# Shaping a nanobody against a PilZ domain-containing protein

The starting design is a nanobody with no reliably predicted position on its target, a PilZ domain-containing protein from Nitrospirota. All structures and outcomes here come from computer prediction, not from an assay.

Target sequence: MGFKRKHSRMDVGRSGQLQRGSLSASCTVLDVSESGMRIESRMFVKTGDSLQLTIDLGRGQALSCTIQPAHVRSPRFGAKITAITVENQERLTQILDERIQRQFSSR

Starting nanobody: QLQLVESGGGLVQAGGSMRLSCAASGFAVYYSMGWHRQAPGKQRELVAKIGIYSIDYDDSVKGRFTISRDNTKNTVYLQMNSLKVEDTAVYYCAAAVLRGGGVKEYWGQGTQVTVSS

Structure prediction before any mutation:
């Protein structure tokens, strides 16, 4: 349980879809950080691949970007964003800001 | 590595004003900044925090203190007006960064604010 919301809810990440050419697979985005993101998927990936990631934000909304795996430990890998539209970057930034602001606490 | 450098602080008479600054260096995207304070014999408490899209204040300072951010300098400010003796405390700059699915907090060294009657 690496990430837990207040009020005893458990968050395991967001659902997504990976695409490389004609290959497509479901995935889970486990976390996003300053160094990149961690993804779990049954798709075989290699360091340096270029993948299209679509993250389900709920309510029919999605966030899309291009990612490149940087280190792979199947079924998980770390990845960097290599291309993202301004609109999708703003969506990502808002999600991260809300998460950080909620958890920023007094010491 | 994040480094926070606070400036400002000092002695001011009640009713006066003071501005604190905190410059952040070495940080990446997706962080919030804020100010906490600790009066003698009391626990540290949040004063104000600012993210990219939102600002929060403790009720005791609303209407008197204003937090703002200059992203071109990675600097956060706390403008303190209508100061009261009970605002006397060490003020700490803090920043929160998302790392590995959790939030990690970093702290400055603190600056003394003393409000005399």
């Amino acid at each position: 349980m690496g990430f837990k919301r207040k009020h005893s809810r458990m968050d395991v990440g967001r659902s997504g879809q990976l695409q490389r050419g004609s290959l497509s697979a479901s995935c889970t985005v486990l976390d996003v950080s300053e160094s990149g993101m961690r993804i779990e998927s049954r798709m075989f990936v290699k360091t340096g691949d270029s993948l299209q990631l679509t993250i389900d934000l709920g309510r029919g909304q999605a966030l899309s970007c291009t990612i490149q795996p940087a280190h792979v430990r199947s079924p998980r890998f770390g990845a960097k964003i290599t291309a993202i539209t301004v609109e999708n970057q703003e969506r990502l930034t808002q999600i991260l800001d809300e998460r950080i602001q909620r958890q920023f606490s007094s010491r | 590595q994040l480094q926070l450098v606070e400036s400002g602080g000092g002695l001011v008479q009640a009713g006066g004003s003071m501005r604190l600054s905190c410059a952040a260096s070495g940080f990446a995207v997706y962080y919030s900044m804020g100010w906490h304070r600790q009066a003698p014999g009391k626990q540290r408490e949040l004063v104000a925090k600012i993210g990219i899209y939102s600002i929060d204040y403790d009720d005791s300072v609303k209407g008197r203190f204003t937090i703002s951010r200059d992203n071109t300098k990675n600097t956060v400010y706390l403008q303190m007006n209508s100061l009261k003796v009970e605002d006397t405390a060490v003020y700490y700059c803090a920043a929160a960064v998302l790392r590995g699915g959790g939030v990690k907090e970093y702290w400055g060294q603190g600056t003394q604010v003393t409000v005399s009657s």

Numbering is sequential along each chain, not by an antibody scheme. Residues belong to the binder unless marked as the target's. Each variant is made from, and compared with, the best design so far, called the incumbent.

## 1. A96->L

Does a larger hydrophobic side chain in CDR3 help?

Result: The variant underperforms in silico. It remains unplaced, so no contacts explain why.

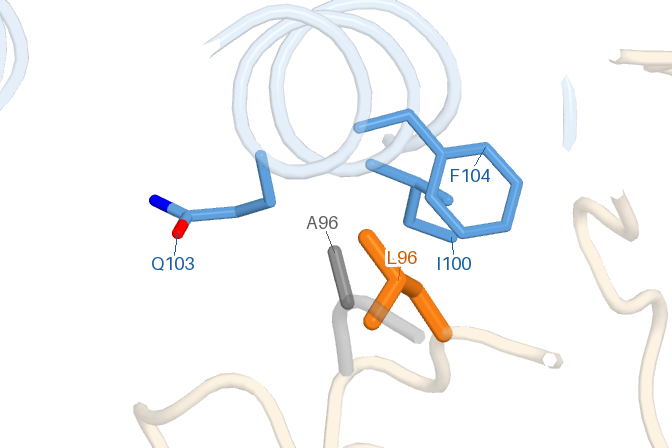
A96->L near target I100, Q103 and F104, with the old side chain gray, the new one orange and target residues blue. Each close-up shows one of several predicted models, with close polar atoms joined by dashes; a bond that most other predictions lack is treated as absent in the text.

## 2. Y53->R

What if CDR2 trades an aromatic ring for a positive charge?

Result: Predicted binding is worse, with no dependable pose to interpret.

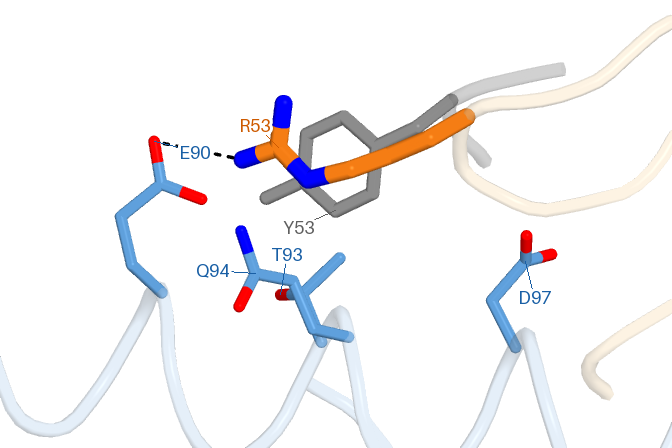
Y53->R near target E90, T93, Q94 and D97, with the old binder overlaid on the new pose.

## 3. A94->M

Would a long, flexible methionine suit the base of CDR3?

Result: It underperforms in silico, and the binder's placement stays uncertain.

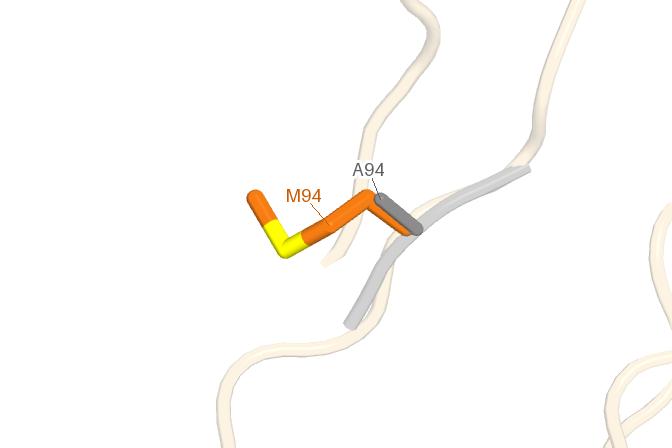
A94->M, with the old binder overlaid on the new pose and no target residue near enough to draw.

## 4. I52->R/G102->D/K104->Y

How about an arginine in CDR2, together with an aspartate and a tyrosine in CDR3?

Result: The combination is predicted to bind worse. No clear interface emerges.

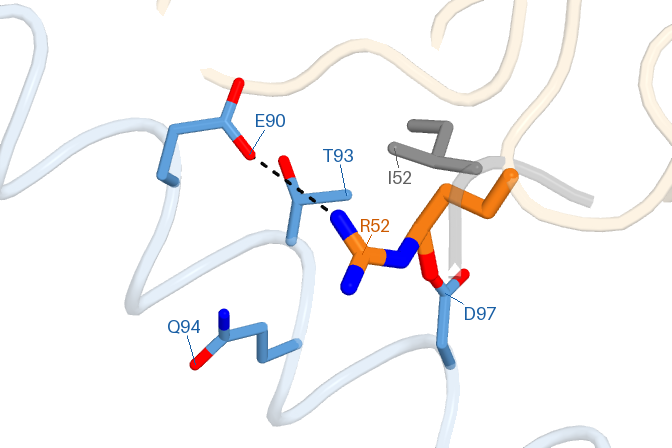
I52->R near target E90, T93, Q94 and D97.

## 5. A96->L/G101->Y/V103->I

Is added bulk along CDR3 useful?

Result: This variant underperforms in silico, without a trustworthy structure to show why.

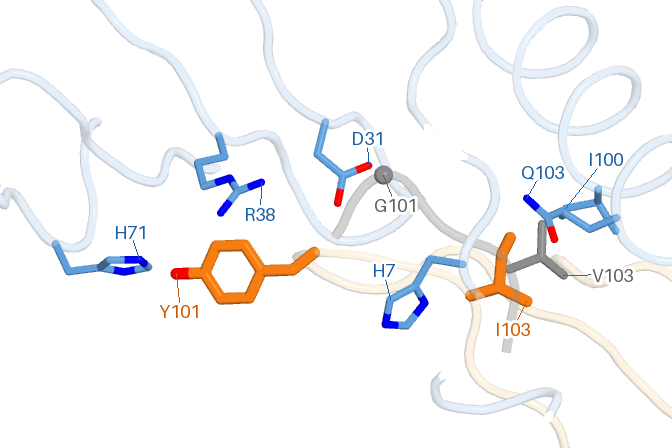
G101->Y/V103->I near target H7, D31, R38 and I100, with the old binder overlaid on the new pose.

## 6. E105->T

What follows when a CDR3 glutamate becomes a short, neutral threonine?

Result: Modelled binding is worse and the pose unresolved. The starting design remains the incumbent.

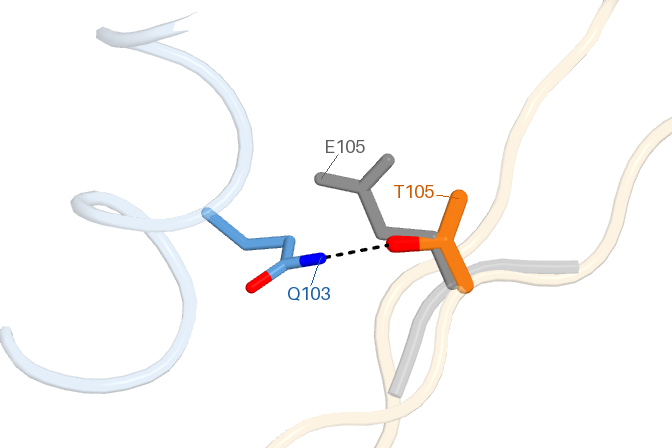
E105->T near target Q103, with the old binder overlaid on the new pose.

## 7. V29->K

Does CDR1 prefer a long, charged lysine to a small, hydrophobic valine?

Result: The variant outperforms in silico and becomes the incumbent. A defined pose appears, in which K29 rests against target E34 and hydrogen-bonds to it through the binder's backbone. Positive charge near that acid may help, although no salt bridge is seen.

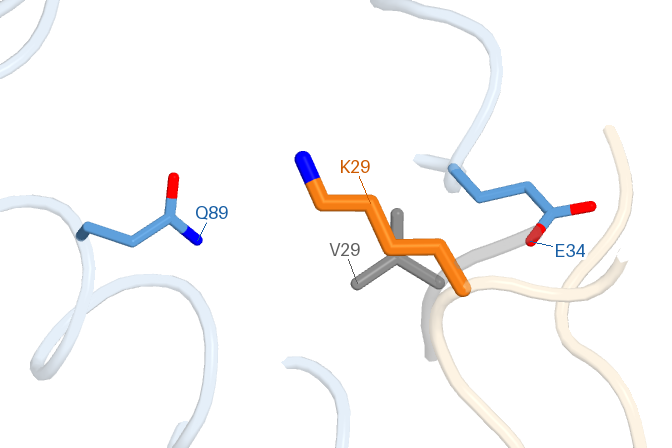
V29->K near target E34 and Q89.

## 8. Y53->L/R99->K/V103->I

Y53 lies against target T93, Q94 and D97, its backbone hydrogen-bonding to the last. In CDR3, R99 forms a salt bridge with target E34, and V103 contacts target I100 and Q103. How do these fairly mild substitutions fare?

Result: They are predicted to bind worse, and the pose becomes uncertain. Leucine may cover the target helix less well than tyrosine, but no substitution is isolated.

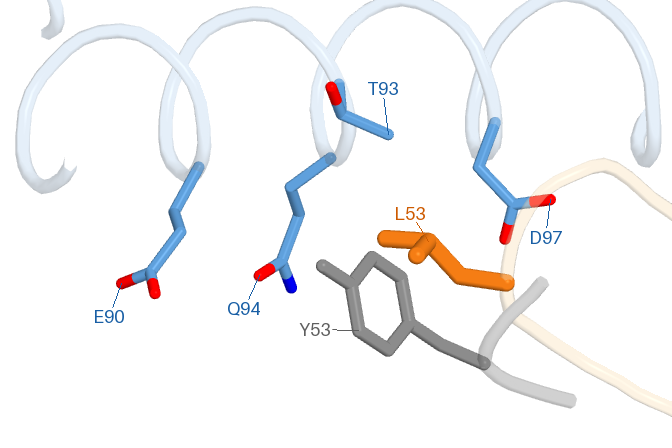
Y53->L near target E90, T93, Q94 and D97.

## 9. Y30->N/Y53->H/L98->Y

Y30 in CDR1 touches target E34, T93 and L96 and hydrogen-bonds to target Q89. Y53 lies along the helix, while L98 in CDR3 sits among target S33, L96, R99 and I100. What happens when both tyrosines shrink and the leucine grows?

Result: The variant underperforms in silico and cannot be placed reliably. Lost aromatic packing or crowding at position 98 could be responsible.

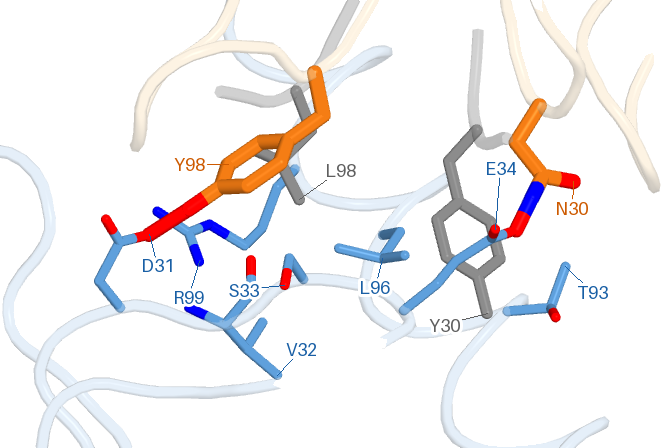
L98->Y/Y30->N near target S33, E34, T93, L96 and R99.

## 10. K29->Y/S32->H/I50->Q

K29 contacts target E34. S32 in CDR1 hydrogen-bonds to target Q101 and touches target F104, and I50 in CDR2 grazes target Q101. Do two rings and an amide suit these sites?

Result: Predicted binding is far worse, with no settled pose. Histidine may not fit where serine did, and losing the lysine may also matter.

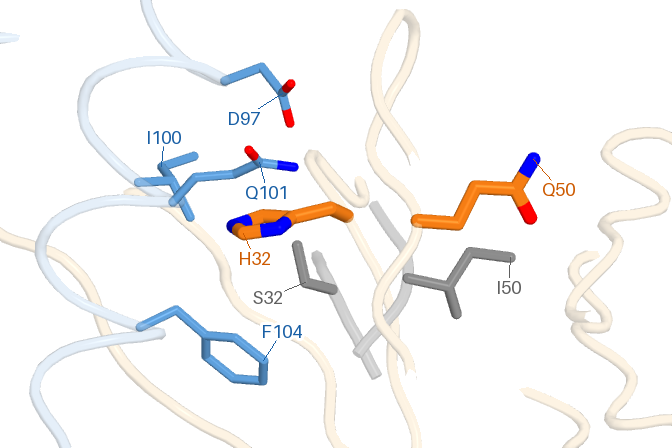
S32->H/I50->Q near target D97, I100, Q101 and F104.

## 11. I52->R/G101->Y/K104->Y

I52 touches target T93 and D97, with a backbone hydrogen bond to the latter. The G101 backbone bonds to target D31, and K104 has no consistent partner. What do an arginine and two tyrosines do here?

Result: The variant outperforms by a wide margin in silico, and all three substitutions are carried forward. R52 keeps the packing and forms a salt bridge with target D97. Y101 spreads over target D31, V32, S33, G36, M37 and R38, hydrogen-bonding to the target M37 backbone and, through its own backbone, to target R99. Y104 meets target K6.

Elsewhere, G51 and D56 gain hydrogen bonds to target Q101, and E105 pairs backbones with target K4, while K29, Y30 and Y53 each lose a hydrogen bond. Tyrosine plausibly fills a surface that glycine left bare, but the credit belongs to the group. All three appeared in variants 4 or 5, so their context seems to matter.

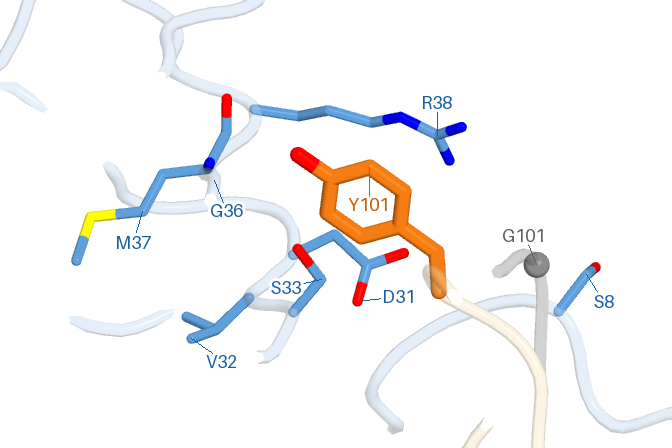
G101->Y near target D31, S33, M37 and R38, with the old binder overlaid on the new pose.

## 12. Y31->R/R52->S/Y104->E

Y31 in CDR1 brushes target D97 and I100, R52 pairs with target D97, and Y104 leans on target K6. Can the arginine move to CDR1 while CDR3 gains an acid?

Result: This arrangement is predicted to bind worse. R31 forms salt bridges with target E34 and D97, S52 hydrogen-bonds to target D97, and E104 still touches target K6, but Y30 loses target L96. The new charge pairs may not repay the lost packing and the cost of shedding water.

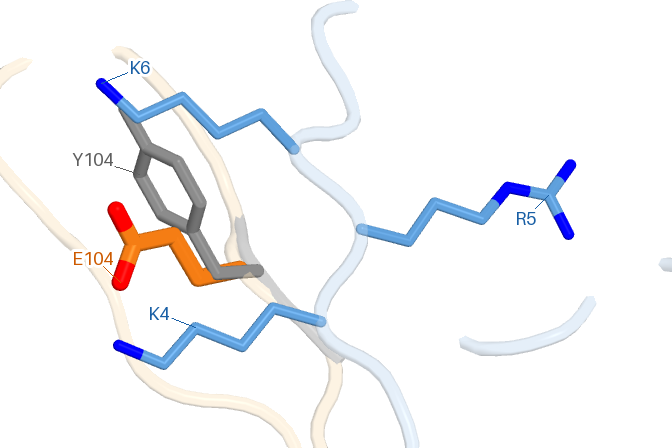
Y104->E near target K4, R5 and K6.

## 13. Y30->H/A96->L/V103->I

Y30 contacts target E34, T93 and L96, and A96 touches target F104. V103 pairs backbones with target H7 and also meets target R99 and I100. What comes of a smaller ring and two larger aliphatic side chains?

Result: The variant underperforms heavily in silico, and the pose shifts. H30 bonds to target D97, L96 only skims the target, and I103 meets target M10 and I100. S32, K49 and G51 lose interactions with target Q101, while Y31 and R52 gain backbone bonds to it. The altered shapes probably favor a poorer seating.

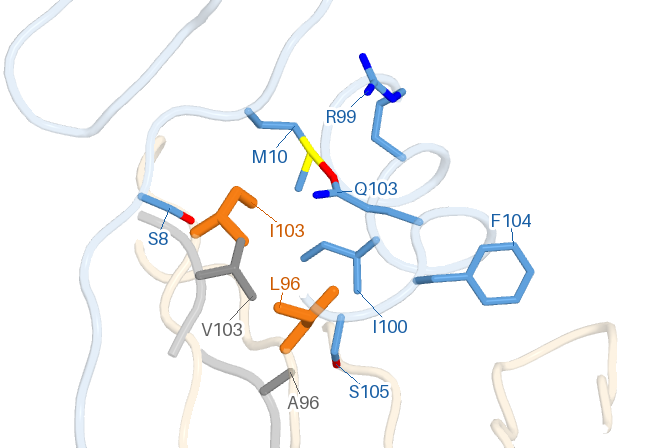
V103->I/A96->L near target M10, I100, Q103 and F104.

## 14. K29->L/Y101->G/Y104->K

K29 now only grazes target E34, Y101 covers the target patch around M37, and Y104 touches target K6. What if both tyrosines revert and the lysine becomes leucine?

Result: Modelled binding is far worse, and no reliable pose survives. This fits an anchoring role for Y101, without singling it out.

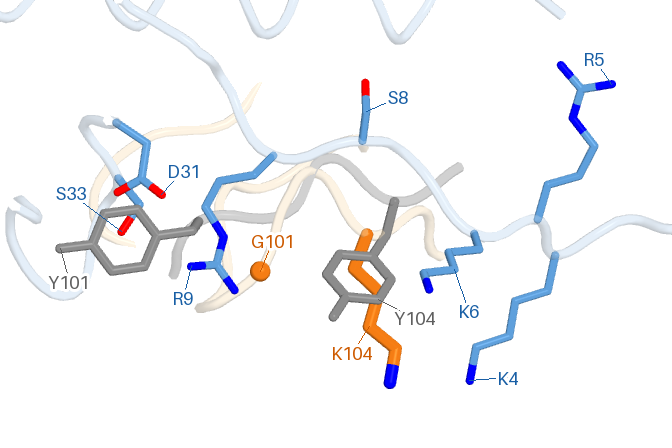
Y101->G/Y104->K near target K4, K6, D31 and S33.

## 15. G34->N/G51->N/Y101->F

G34 in CDR1 lightly touches target F104, the G51 backbone in CDR2 bonds to target Q101, and Y101 bonds to target M37. What is the effect of adding two amides and removing a hydroxyl?

Result: The variant is predicted to bind far worse and loses its defined position. Phenylalanine cannot make the hydroxyl's bond, though the asparagines could equally crowd the glycine sites.

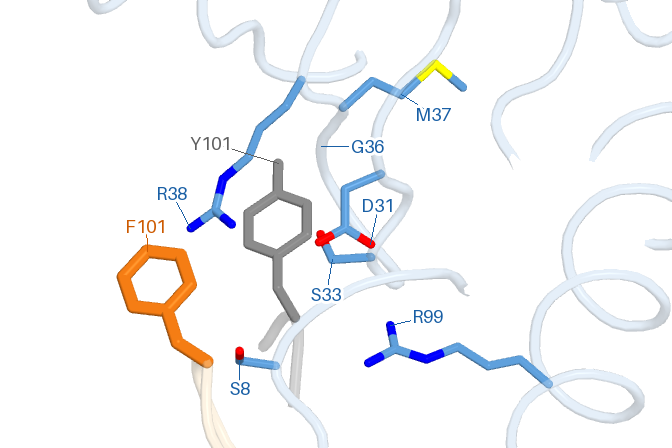
Y101->F near target D31, G36, M37 and R38, with the variant overlaid on the earlier design's pose.

## 16. A28->P/A96->L/G102->D

A28 in CDR1 has no lasting target contact, A96 touches target F104, and G102 skims target H7, S8 and R99. How do proline, leucine and aspartate fare?

Result: Together they outperform in silico, giving a new incumbent. L96 nestles against target I100, Q103 and F104, D102 forms a salt bridge with target K4, and P28 has no regular partner. Framework L46 reaches target F104, and Y53 bonds to target E90. R52 trades its salt bridge for a backbone bond to target D97, while G51 and D56 lose their bonds to target Q101.

Fuller packing and the new charge pair may explain the gain. A96->L also featured in variants 1, 5 and 13, so any benefit probably depends on its surroundings.

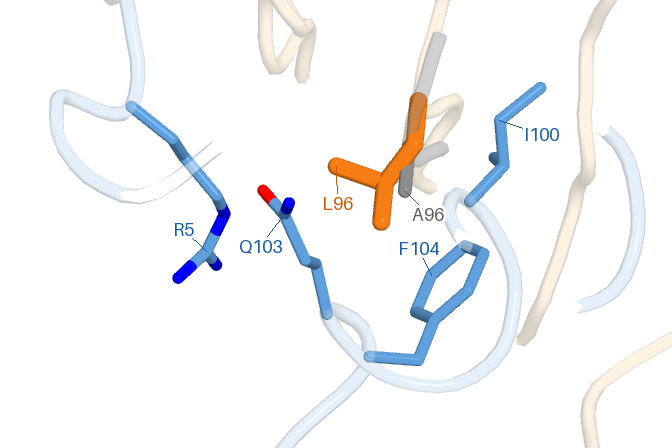
A96->L near target R5, I100, Q103 and F104.

## 17. Y31->K/G100->V/E105->Y

Y31 grazes target I100, and G100 in CDR3 grazes target S33. E105 pairs backbones with target F3 and forms a salt bridge with target R5. Do lysine, valine and tyrosine suit these places?

Result: Predicted binding is far worse, and the placement becomes unreliable. Tyrosine cannot keep the salt bridge, and valine may restrict a loop that needs glycine's flexibility.

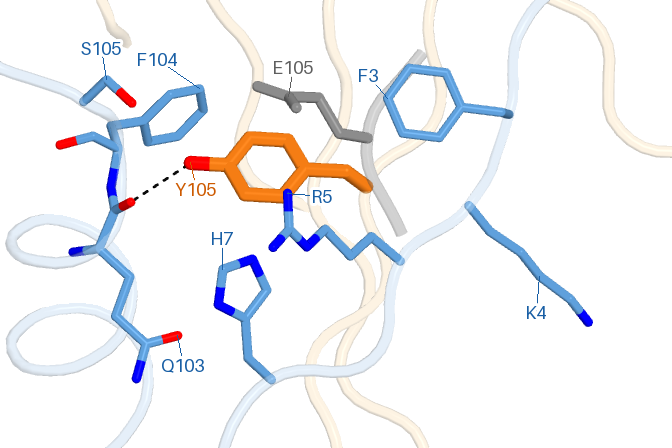
E105->Y near target F3, K4 and R5.

## 18. S54->G

S54 in CDR2 hydrogen-bonds to target Q101 through both side chain and backbone. What does removing the side chain do?

Result: The variant underperforms in silico. G54 keeps no stable contact, suggesting that serine both supplies a bond and helps position the backbone.

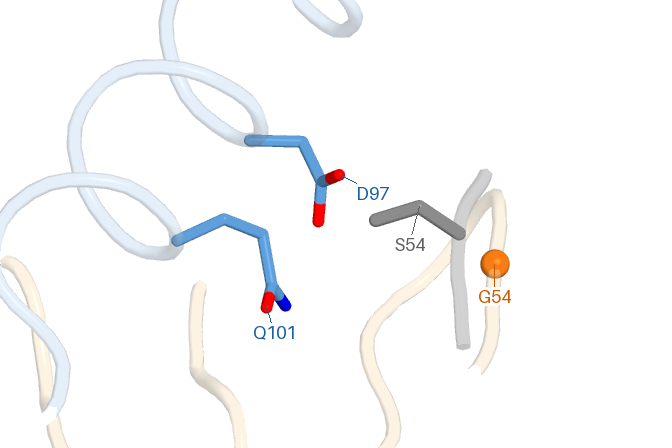
S54->G near target D97 and Q101.

## 19. K29->N

K29 makes only glancing contact with target E34. Would a shorter, neutral asparagine serve?

Result: It is predicted to bind worse. N29 has no persistent contact, R52 loses its packing against target D97, and S54 loses a bond to target Q101, although V103 gains target S8. Lysine may help indirectly, perhaps through longer-range attraction.

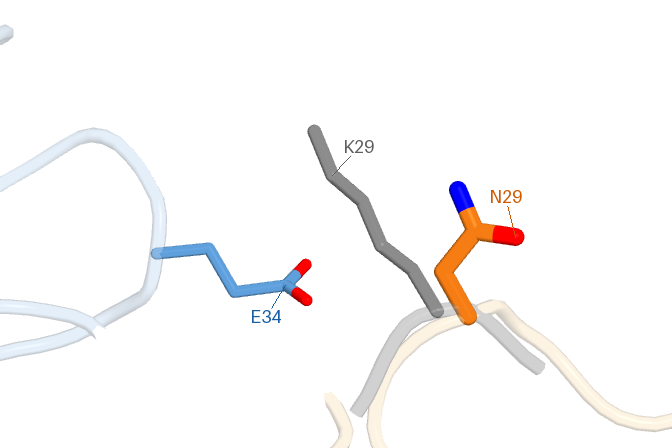
K29->N near target E34.

## The resulting design

Variant 16 is the best overall, carrying A28->P/V29->K/I52->R/A96->L/G101->Y/G102->D/K104->Y. It is predicted to bind far better than the start, with moderate confidence in the modelled interface.

Final sequence: QLQLVESGGGLVQAGGSMRLSCAASGFPKYYSMGWHRQAPGKQRELVAKIGRYSIDYDDSVKGRFTISRDNTKNTVYLQMNSLKVEDTAVYYCAALVLRGYDVYEYWGQGTQVTVSS

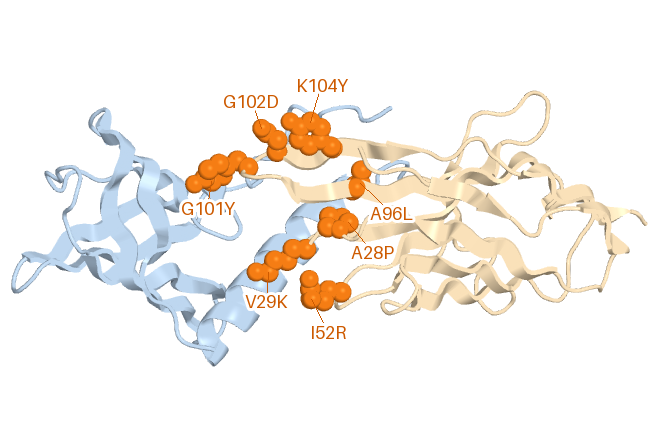
The whole final complex, with the target pale blue, the binder pale orange and side chains that differ from the start as orange spheres.

## What this target wants

Along the target's helical face, the predictions favor tyrosines at binder positions 30 and 53, arginine at 52 near target D97, and small hydrogen-bonding serines at 32 and 54 for target Q101. Hydrophobic L96 and L98 cover target I100, while L96 joins framework H36 and L46 around target F104.

They also favor tyrosine at 101 against the target's strands, and acids at 102 and 105 facing target K4 and R5, with Y104 and Y106 along the same N-terminal stretch. Lysine is preferred at 29 despite its light contact.

The predictions discourage removing the side chain at 54 and, on the less certain evidence of combined substitutions, replacing the interface tyrosines, neutralizing E105 or enlarging glycines 34, 51 and 100. They also favor retesting substitutions once a pose is established, since several in the final design first appeared in variants that underperformed.